Side-chain changes in a minibinder for a probable molybdenum cofactor guanylyltransferase

The target, a probable molybdenum cofactor guanylyltransferase from Desulfovermiculus: MLTAVSGAILCGGLNTRMHGQAKSHLRLGRQTFLQRLTQSLQSVCSETSIITRNPEEYSSCNMPVHTDIFSLRCSLSGIHAALSYSPRQHVFITACDTPLLVPGVIRLLMDKGSKADDVVVPVINGYFEPLCAIYSQNCLPVLSRLLENKQAKISGIYSRVRVHTVQEVEVRTVDPHLDSFINVNTPEDLSALQKR

The starting binder: SSSSKKIKELLKELKRSIKNFIKSFKLLIVKLEKLKENKDGEEDEEEEEEEEEDEDDFNEEKLRFESNIKSIFLLIKLIKKKQ

In silico complex, binder last:
Amino acid sequence: MLTAVSGAILCGGLNTRMHGQAKSHLRLGRQTFLQRLTQSLQSVCSETSIITRNPEEYSSCNMPVHTDIFSLRCSLSGIHAALSYSPRQHVFITACDTPLLVPGVIRLLMDKGSKADDVVVPVINGYFEPLCAIYSQNCLPVLSRLLENKQAKISGIYSRVRVHTVQEVEVRTVDPHLDSFINVNTPEDLSALQKR
Amino acid sequence: SSSSKKIKELLKELKRSIKNFIKSFKLLIVKLEKLKENKDGEEDEEEEEEEEEDEDDFNEEKLRFESNIKSIFLLIKLIKKKQ
């Protein structure tokens, strides 16, 4: 069981915009995606930060904003920065396009993981969910090597570190409809959520 | 009844997990055969040549395969308990 983790919201990279607008600033009801994610992370995590390549877009946020250290545009770069700037060994990482993240999922990952785990990651419909997972700072040497070699595949670290998978049936005990994993990629995706 | 609906939902999830298991098993075999082809060449005599990317792909798929097995067993246990 992990008792304390930092939280990081990845707002950088290629899949963080929709029609030129940052997804983090889109609204669902009265709140932006960023506000929803911040609220969820702050309810569980010891502290929360934003990782982005455009810090000027987050100047009004009441939390630390950090910029990627590596220039390669990929999620690994965001994870690496989140771990590098974290005051804690373990960091929960989330994408900016999953506005319905359930805080209970974060607690579940903490409960299932241990200090010996380098990654605690859910497997949903047979696939890893690497941007809804806990990573240890022990991943930093592997992440640095992958990024230095221009290897962008996020799951490429899983063969090289200790991974604890959390099964979908376990996730459904705290998030029965898997709301935490609904990505908003298109205006149609957003419209469908607003009609809910 | 609420119990009947929950068992029905668990059975639906089990069917989906078995489908994922079959898919991951087939892919695991493909990746294993790719590793075997690399080693059946001249590399069996020289262990220093490493096809790191293929090993990473296989080990990642193995982890997914193992996770799918865990899901199936958890679901069977839950369904058995509800009966």
């Amino acid at each position: 069981m992990l008792t304390a983790v930092s939280g990081a919201i990845l707002c950088g990279g290629l899949n963080t915009r929709m029609h030129g607008q940052a997804k983090s600033h889109l609204r669902l009801g009265r709140q932006t995606f960023l506000q929803r994610l911040t609220q969820s992370l702050q309810s569980v995590c010891s502290e929360t930060s934003i990782i982005t390549r455009n810090p000027e877009e987050y100047s009004s946020c009441n939390m630390p904003v950090h910029t990627d250290i590596f220039s390669l545009r990929c999620s690994l770069s965001g994870i690496h920065a989140a771990l590098s700037y974290s005051p804690r060994q373990h960091v929960f990482i989330t994408a900016c396009d999953t506005p319905l993240l359930v805080p209970g999922v974060i607690r579940l990952l903490m409960d299932k993981g241990s200090k010996a785990d380098d990654v605690v990651v859910p497997v949903i419909n047979g696939y890893f969910e690497p941007l809804c997972a806990i990573y240890s700072q022990n991943c930093l040497p592997v992440l640095s090597r992958l990024l230095e070699n221009k290897q962008a595949k996020i799951s490429g670290i899983y063969s090289r570190v200790r991974v604890h998978t959390v099964q979908e049936v376990e996730v459904r005990t705290v998030d029965p409809h898997l709301d935490s994993f609904i990505n908003v990629n298109t205006p149609e995706d957003l419209s469908a959520l607003q009609k809910r | 009844s609420s119990s009947s609906k929950k068992i029905k939902e668990l059975l639906k999830e089990l069917k989906r997990s078995i489908k994922n298991f079959i898919k991951s098993f087939k892919l695991l075999i493909v990746k294993l055969e790719k590793l075997k082809e690399n080693k059946d060449g001249e590399e069996d005599e020289e262990e220093e040549e490493e096809e790191e990317e293929d090993e990473d792909d296989f080990n990642e798929e193995k982890l997914r395969f193992e996770s799918n097995i865990k899901s199936i067993f958890l679901l069977i246990k839950l369904i058995k308990k509800k009966q």

The site ran from the target's Asn125–Phe128 loop across Lys153–Arg160 to a strand and helix spanning Val163–Arg172. The binder met it with two helices. It had 83 residues, so every higher residue number below belongs to the target. All structures and binding effects here were predicted, and none should be taken as an experimental result.

Trial 1 made p.Lys23Ser in the binder's first helix, where the lysine only grazed Tyr127. Predicted binding came out equivalent to the start, which remained the working design. Serine made no lasting contact, suggesting that the lysine had contributed little.

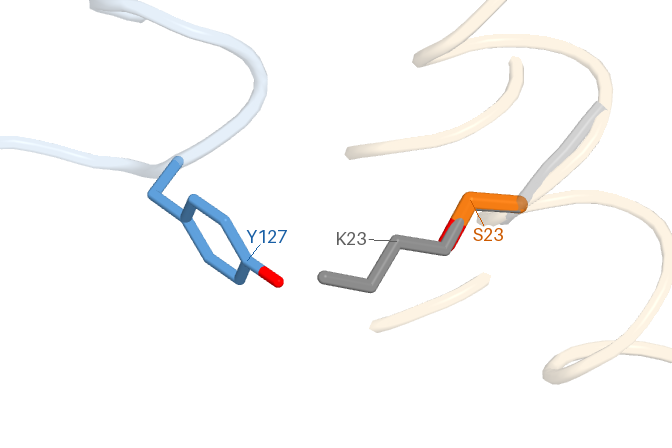
p.Lys23Ser near Tyr127, with the old side chain gray, the new one orange and target residues blue. These views use one predicted model apiece and draw its polar contacts as dashes; the text counts only contacts that most of the models share.

Trial 2 combined p.Lys70Leu and p.Ser71Asp in the second helix. Lys70 had hydrogen-bonded to Thr165 and leaned on Gln167, while Ser71 had hydrogen-bonded to Gln167. With both introduced, modelled binding was essentially unchanged. Both new residues touched Gln167, and Asp71 bonded to the backbone of Glu168 and Val169, perhaps offsetting the lost bonds.

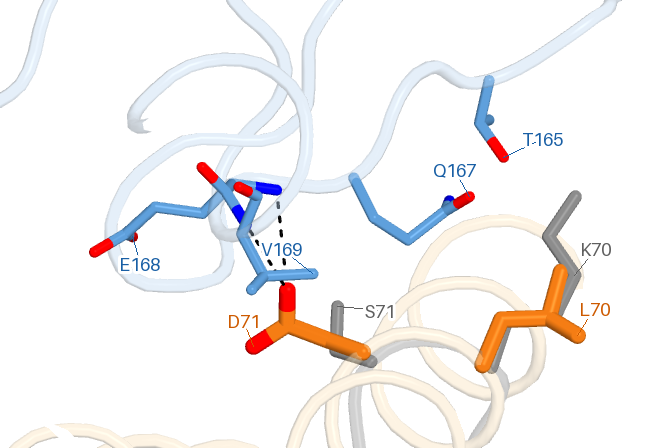
p.Lys70Leu and p.Ser71Asp with Thr165, Gln167, Glu168 and Val169.

Trial 3 paired p.Glu13Arg with p.Asn59Ser. Glu13, in the first helix, had touched Val169 and formed a salt bridge with Arg172, while lying near the like-charged Glu168. Asn59, in the second, had rested against Ser159. The variant was predicted to bind far less strongly than the working design and could not be placed reliably. Repulsion between Arg13 and Arg172 was plausible, but neither mutation was tested alone.

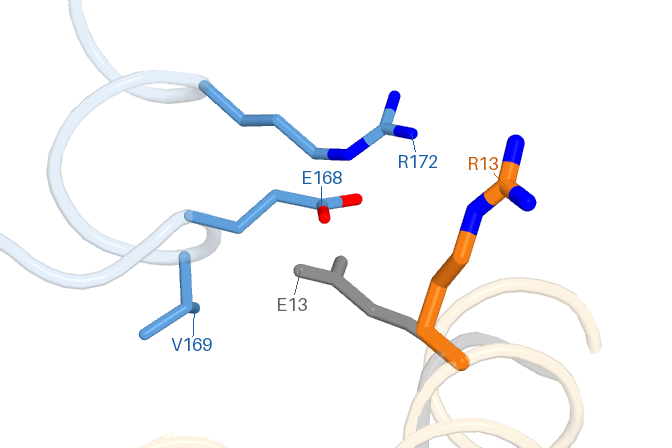
p.Glu13Arg, overlaid on the earlier design's pose, with Glu168, Val169 and Arg172.

Trial 4, p.Ser71Ala, removed the hydroxyl that bonded to Gln167. Against the working design, it was a likely tie on predicted binding. Alanine still touched Gln167, so that hydrogen bond appeared dispensable.

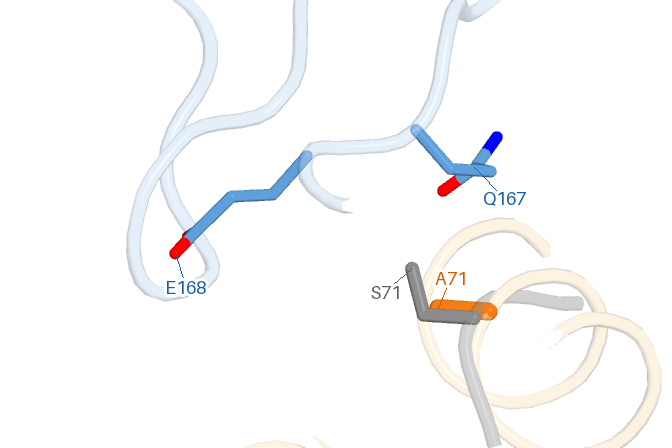
p.Ser71Ala with Gln167 and Glu168.

Trial 5 brought p.Glu60Gln and p.Leu63Tyr into the second helix. Glu60 had contacted Phe128, hydrogen-bonded to Ser155 and paired with Lys153, while Leu63 had nestled against Phe128, Val163 and Thr165. With these mutations, the binder was expected to bind far less tightly. No dependable arrangement emerged. Tyrosine may have crowded the leucine's niche, though the lost charge could also have mattered.

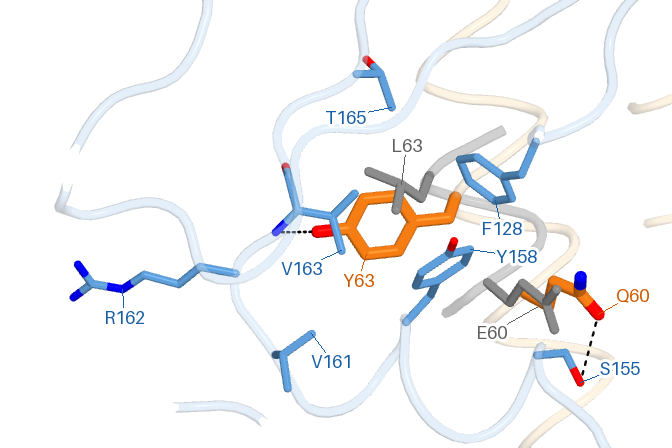
p.Glu60Gln and p.Leu63Tyr amid Phe128, Ser155, Tyr158, Val163 and Thr165.

Trial 6, p.Leu74Ala, shortened a second-helix side chain lying across Gln167, Val169 and Glu170. This made the binder bind worse in the prediction. Alanine only brushed Val169, and the lost nonpolar coverage probably outweighed new hydrogen bonds from Arg16 and Asn20 to Asn125.

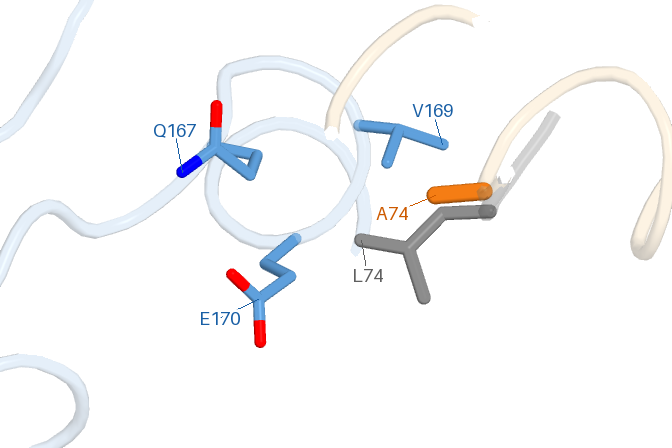
p.Leu74Ala with Gln167, Val169 and Glu170.

Trial 7 tested p.Leu63Arg alone, replacing the leucine beside Phe128, Val163 and Thr165. The computed result was far worse than the working design, with no trustworthy placement on the target. A long, charged side chain presumably suited this largely nonpolar patch poorly, since burying a charge means stripping away its water.

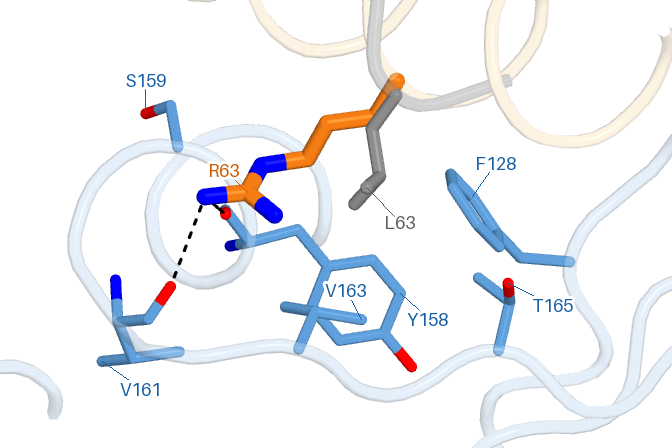
p.Leu63Arg amid Phe128, Tyr158, Val163 and Thr165.

Trial 8 joined p.Asn59Arg, at the Ser159 contact, with p.Leu63Gln, at the Phe128 and Val163 patch. When they were introduced, predicted binding weakened greatly, and the binding geometry became uncertain. Glutamine is close to leucine in size, so its polarity was a suspect, but Arg59 might have shared the blame.

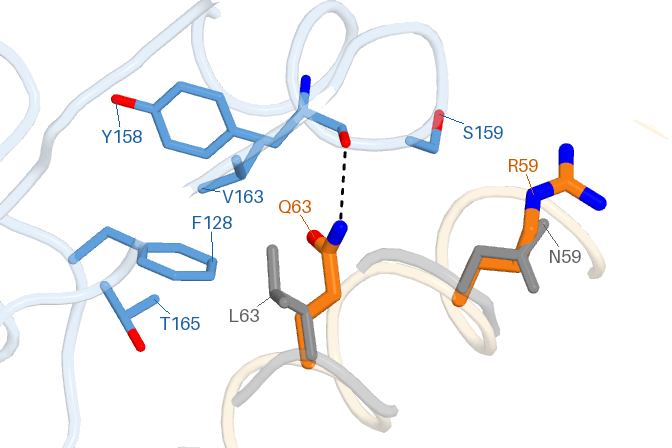
p.Asn59Arg and p.Leu63Gln amid Phe128, Ser159, Val163 and Thr165.

Trial 9 made p.Arg64His in the second helix. The arginine had stretched along Gly126, Tyr127 and Phe128, hydrogen-bonding to the Gly126 backbone. The variant was predicted to bind less strongly than the working design. Histidine kept the bond and the aromatic neighbors but no longer lay against Gly126, nor did the binder's Asn20. The shorter side chain probably covered the loop less well.

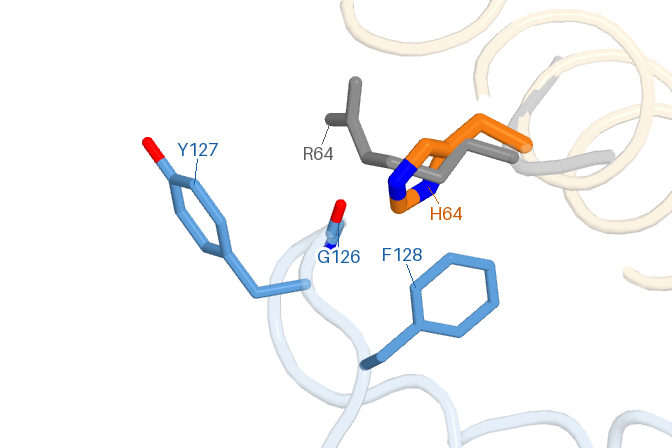
p.Arg64His with Gly126, Tyr127 and Phe128.

Trial 10, p.Arg64Ala, cut the same loop-spanning arginine back to a methyl group. Against the working design, it likely lost on predicted binding. Alanine reached only Phe128, and Leu63 exchanged its Phe128 and Thr165 contacts for Tyr158. As with histidine, reach along the loop seemed to matter.

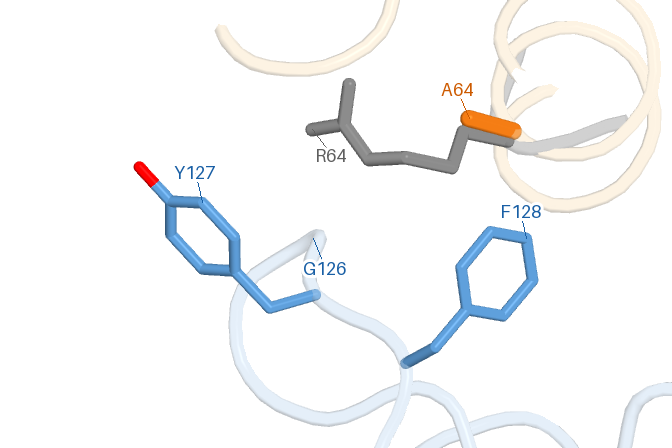
p.Arg64Ala with Gly126, Tyr127 and Phe128.

Trial 11, p.Glu13Leu, replaced the glutamate that touched Val169 and sat between the charges of Glu168 and Arg172. With it, the binder was expected to bind more tightly, and this became the working design. Leucine settled against Val169 and Arg172, the binder's Leu78 joined it on Val169, and Arg16 engaged Asn125. Nonpolar contact and relief from Glu168 repulsion apparently outweighed the salt bridge.

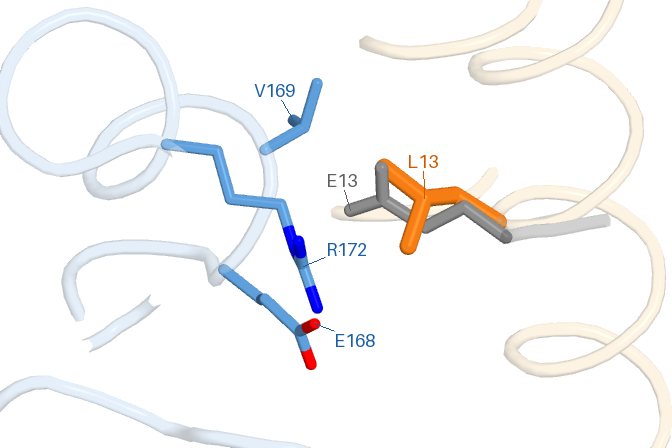
p.Glu13Leu with Glu168, Val169 and Arg172.

Trial 12, p.Leu13Asn, put an amide in place of the new leucine against Val169 and Arg172. That made modelled binding far worse, so leucine stayed. Asparagine scarcely reached Arg172, and Leu78 also lost Val169. Asparagine avoids the Glu168 repulsion too, so leucine's advantage probably depended on its nonpolar surface.

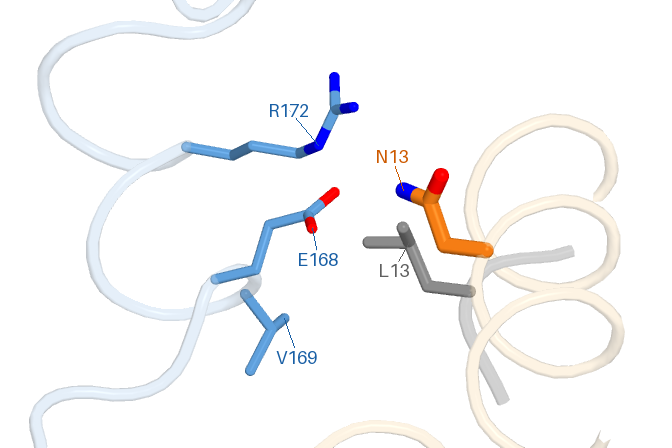
p.Leu13Asn with Glu168, Val169 and Arg172.

Trial 13 made p.Glu48Ala at a second-helix position with no persistent target contact. Predicted binding was equivalent to the working design. Alanine also stayed clear of the target, which probably explained the indifference.

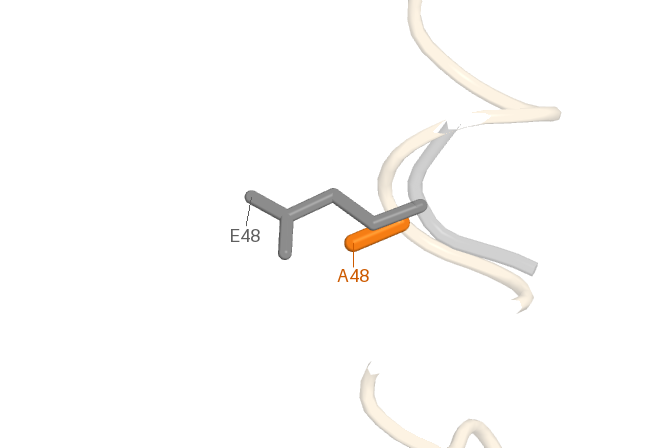
p.Glu48Ala, with no target residue close enough to draw.

Trial 14 combined p.Glu33Ala and p.Glu60Phe. Glu33, in the first helix, had no stable contact, while Glu60 in this design touched and hydrogen-bonded to Ser155. With both introduced, predicted binding improved, and both were carried into the working design. Phe60 lay against Phe128, Ile154, Ser155 and Tyr158, and the binder's Asp57 took up a bond to Ser155. Ala33 remained off the interface. The ring's fit among nonpolar and aromatic neighbors was the likelier cause, although no variant separated the mutations.

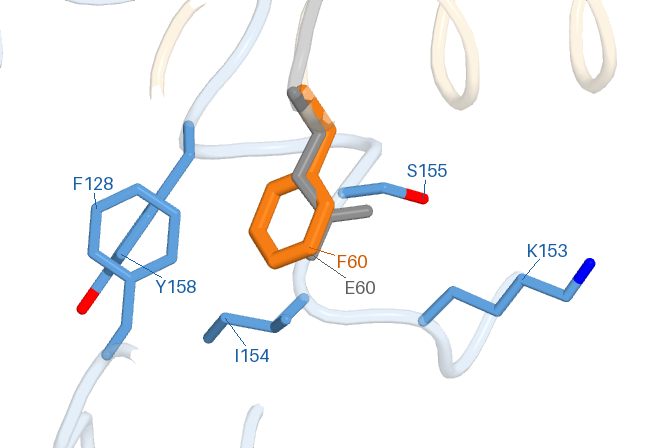
p.Glu60Phe with Phe128, Lys153, Ile154, Ser155 and Tyr158.

Trial 15, p.Glu53Asp, shortened a second-helix acid that just skimmed Gln151 and Lys153. The variant was predicted to bind about as strongly as the working design. Aspartate kept the charge and the same faint contacts, so length seemed unimportant at this edge.

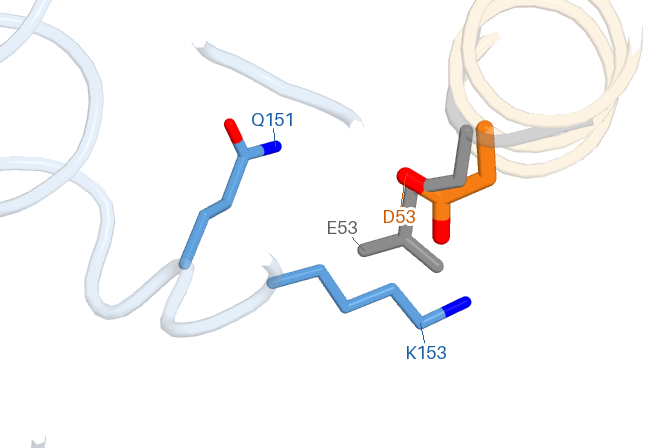
p.Glu53Asp with Gln151 and Lys153.

Trial 16 paired p.Leu13Phe with p.Ser67Ala. Leu13 had covered Val169 and Arg172, while Ser67, in the second helix, had touched Thr165 and hydrogen-bonded to Gln167. Against the working design, the pair likely tied on computed binding. Phe13 added Glu168 to its neighbors, and Ala67 met Val123 and Thr165, but Leu78 lost Val169. Gains and losses may have cancelled.

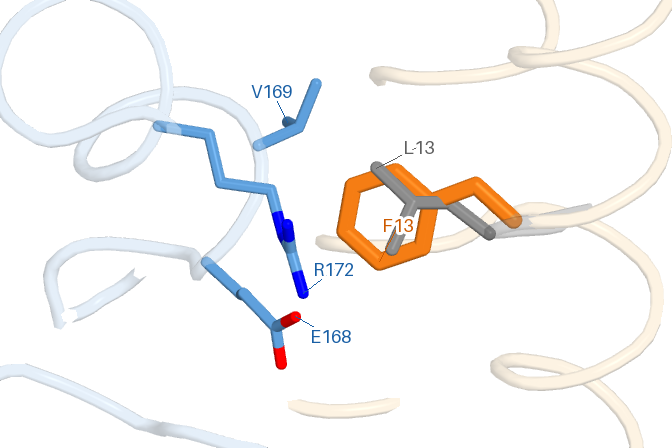
p.Leu13Phe with Glu168, Val169 and Arg172.

Trial 17 combined p.Leu13Ile, at the Val169 and Arg172 contact, with p.Arg16Lys one helical turn along. Arg16 had touched and hydrogen-bonded to Asn125 and formed a salt bridge with Glu168, close to the like-charged Arg172. The binder was expected to bind about as tightly as before. Ile13 retained only Arg172, and Lys16 touched Asn125 without the hydrogen bond or salt bridge. The contacts did not explain why these losses cost so little.

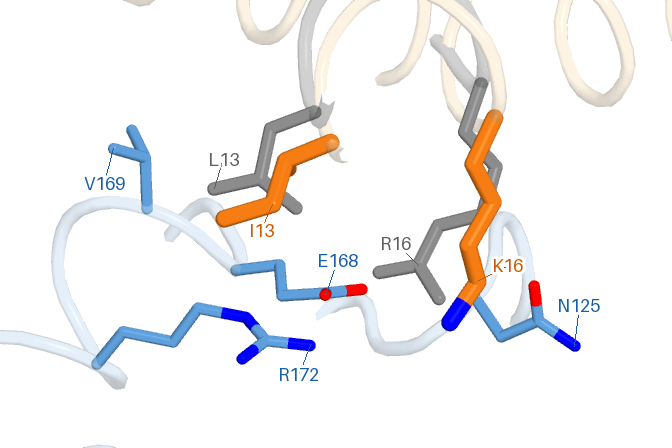
p.Leu13Ile and p.Arg16Lys with Asn125, Glu168, Val169 and Arg172.

The best design overall came from trial 14 and carried p.Glu13Leu, p.Glu33Ala and p.Glu60Phe. It was predicted to bind far better than the start, with a confidently modelled interface.

Its sequence: SSSSKKIKELLKLLKRSIKNFIKSFKLLIVKLAKLKENKDGEEDEEEEEEEEEDEDDFNFEKLRFESNIKSIFLLIKLIKKKQ

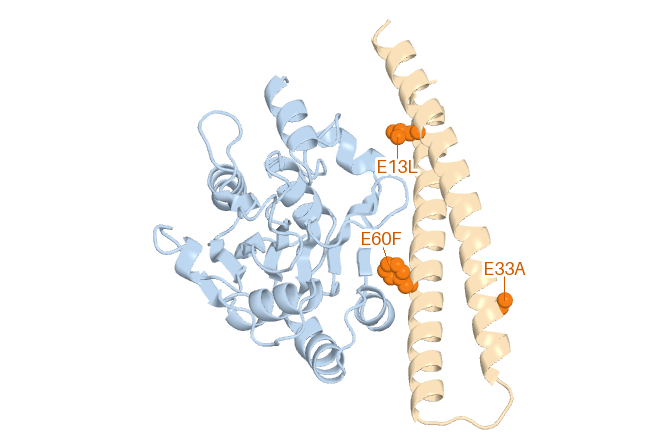
The final complex, with the target pale blue, the binder pale orange and side chains that differ from the start as orange spheres.

For this target, the predictions favored nonpolar side chains on two patches. Around Phe128, they favored leucine at binder position 63 and probably phenylalanine at 60, reaching Ile154 and Tyr158. Around Val169, they favored leucine at 74 and a sizeable hydrophobe at 13, where leucine helped and phenylalanine or isoleucine held level in paired mutations. Position 64 did best with arginine, long enough to follow the Gly126–Phe128 loop.

Polar contacts surrounded these patches, including the binder's Asp56 with Arg160 and Asp57 with Lys153, though neither was tested. Positions 23, 48, 53 and 71 tolerated the changes tried, as did 16, 67 and 70 within pairs. The predictions argued against polar or charged residues at 13 and 63, and against shortening the side chains at 64 and 74.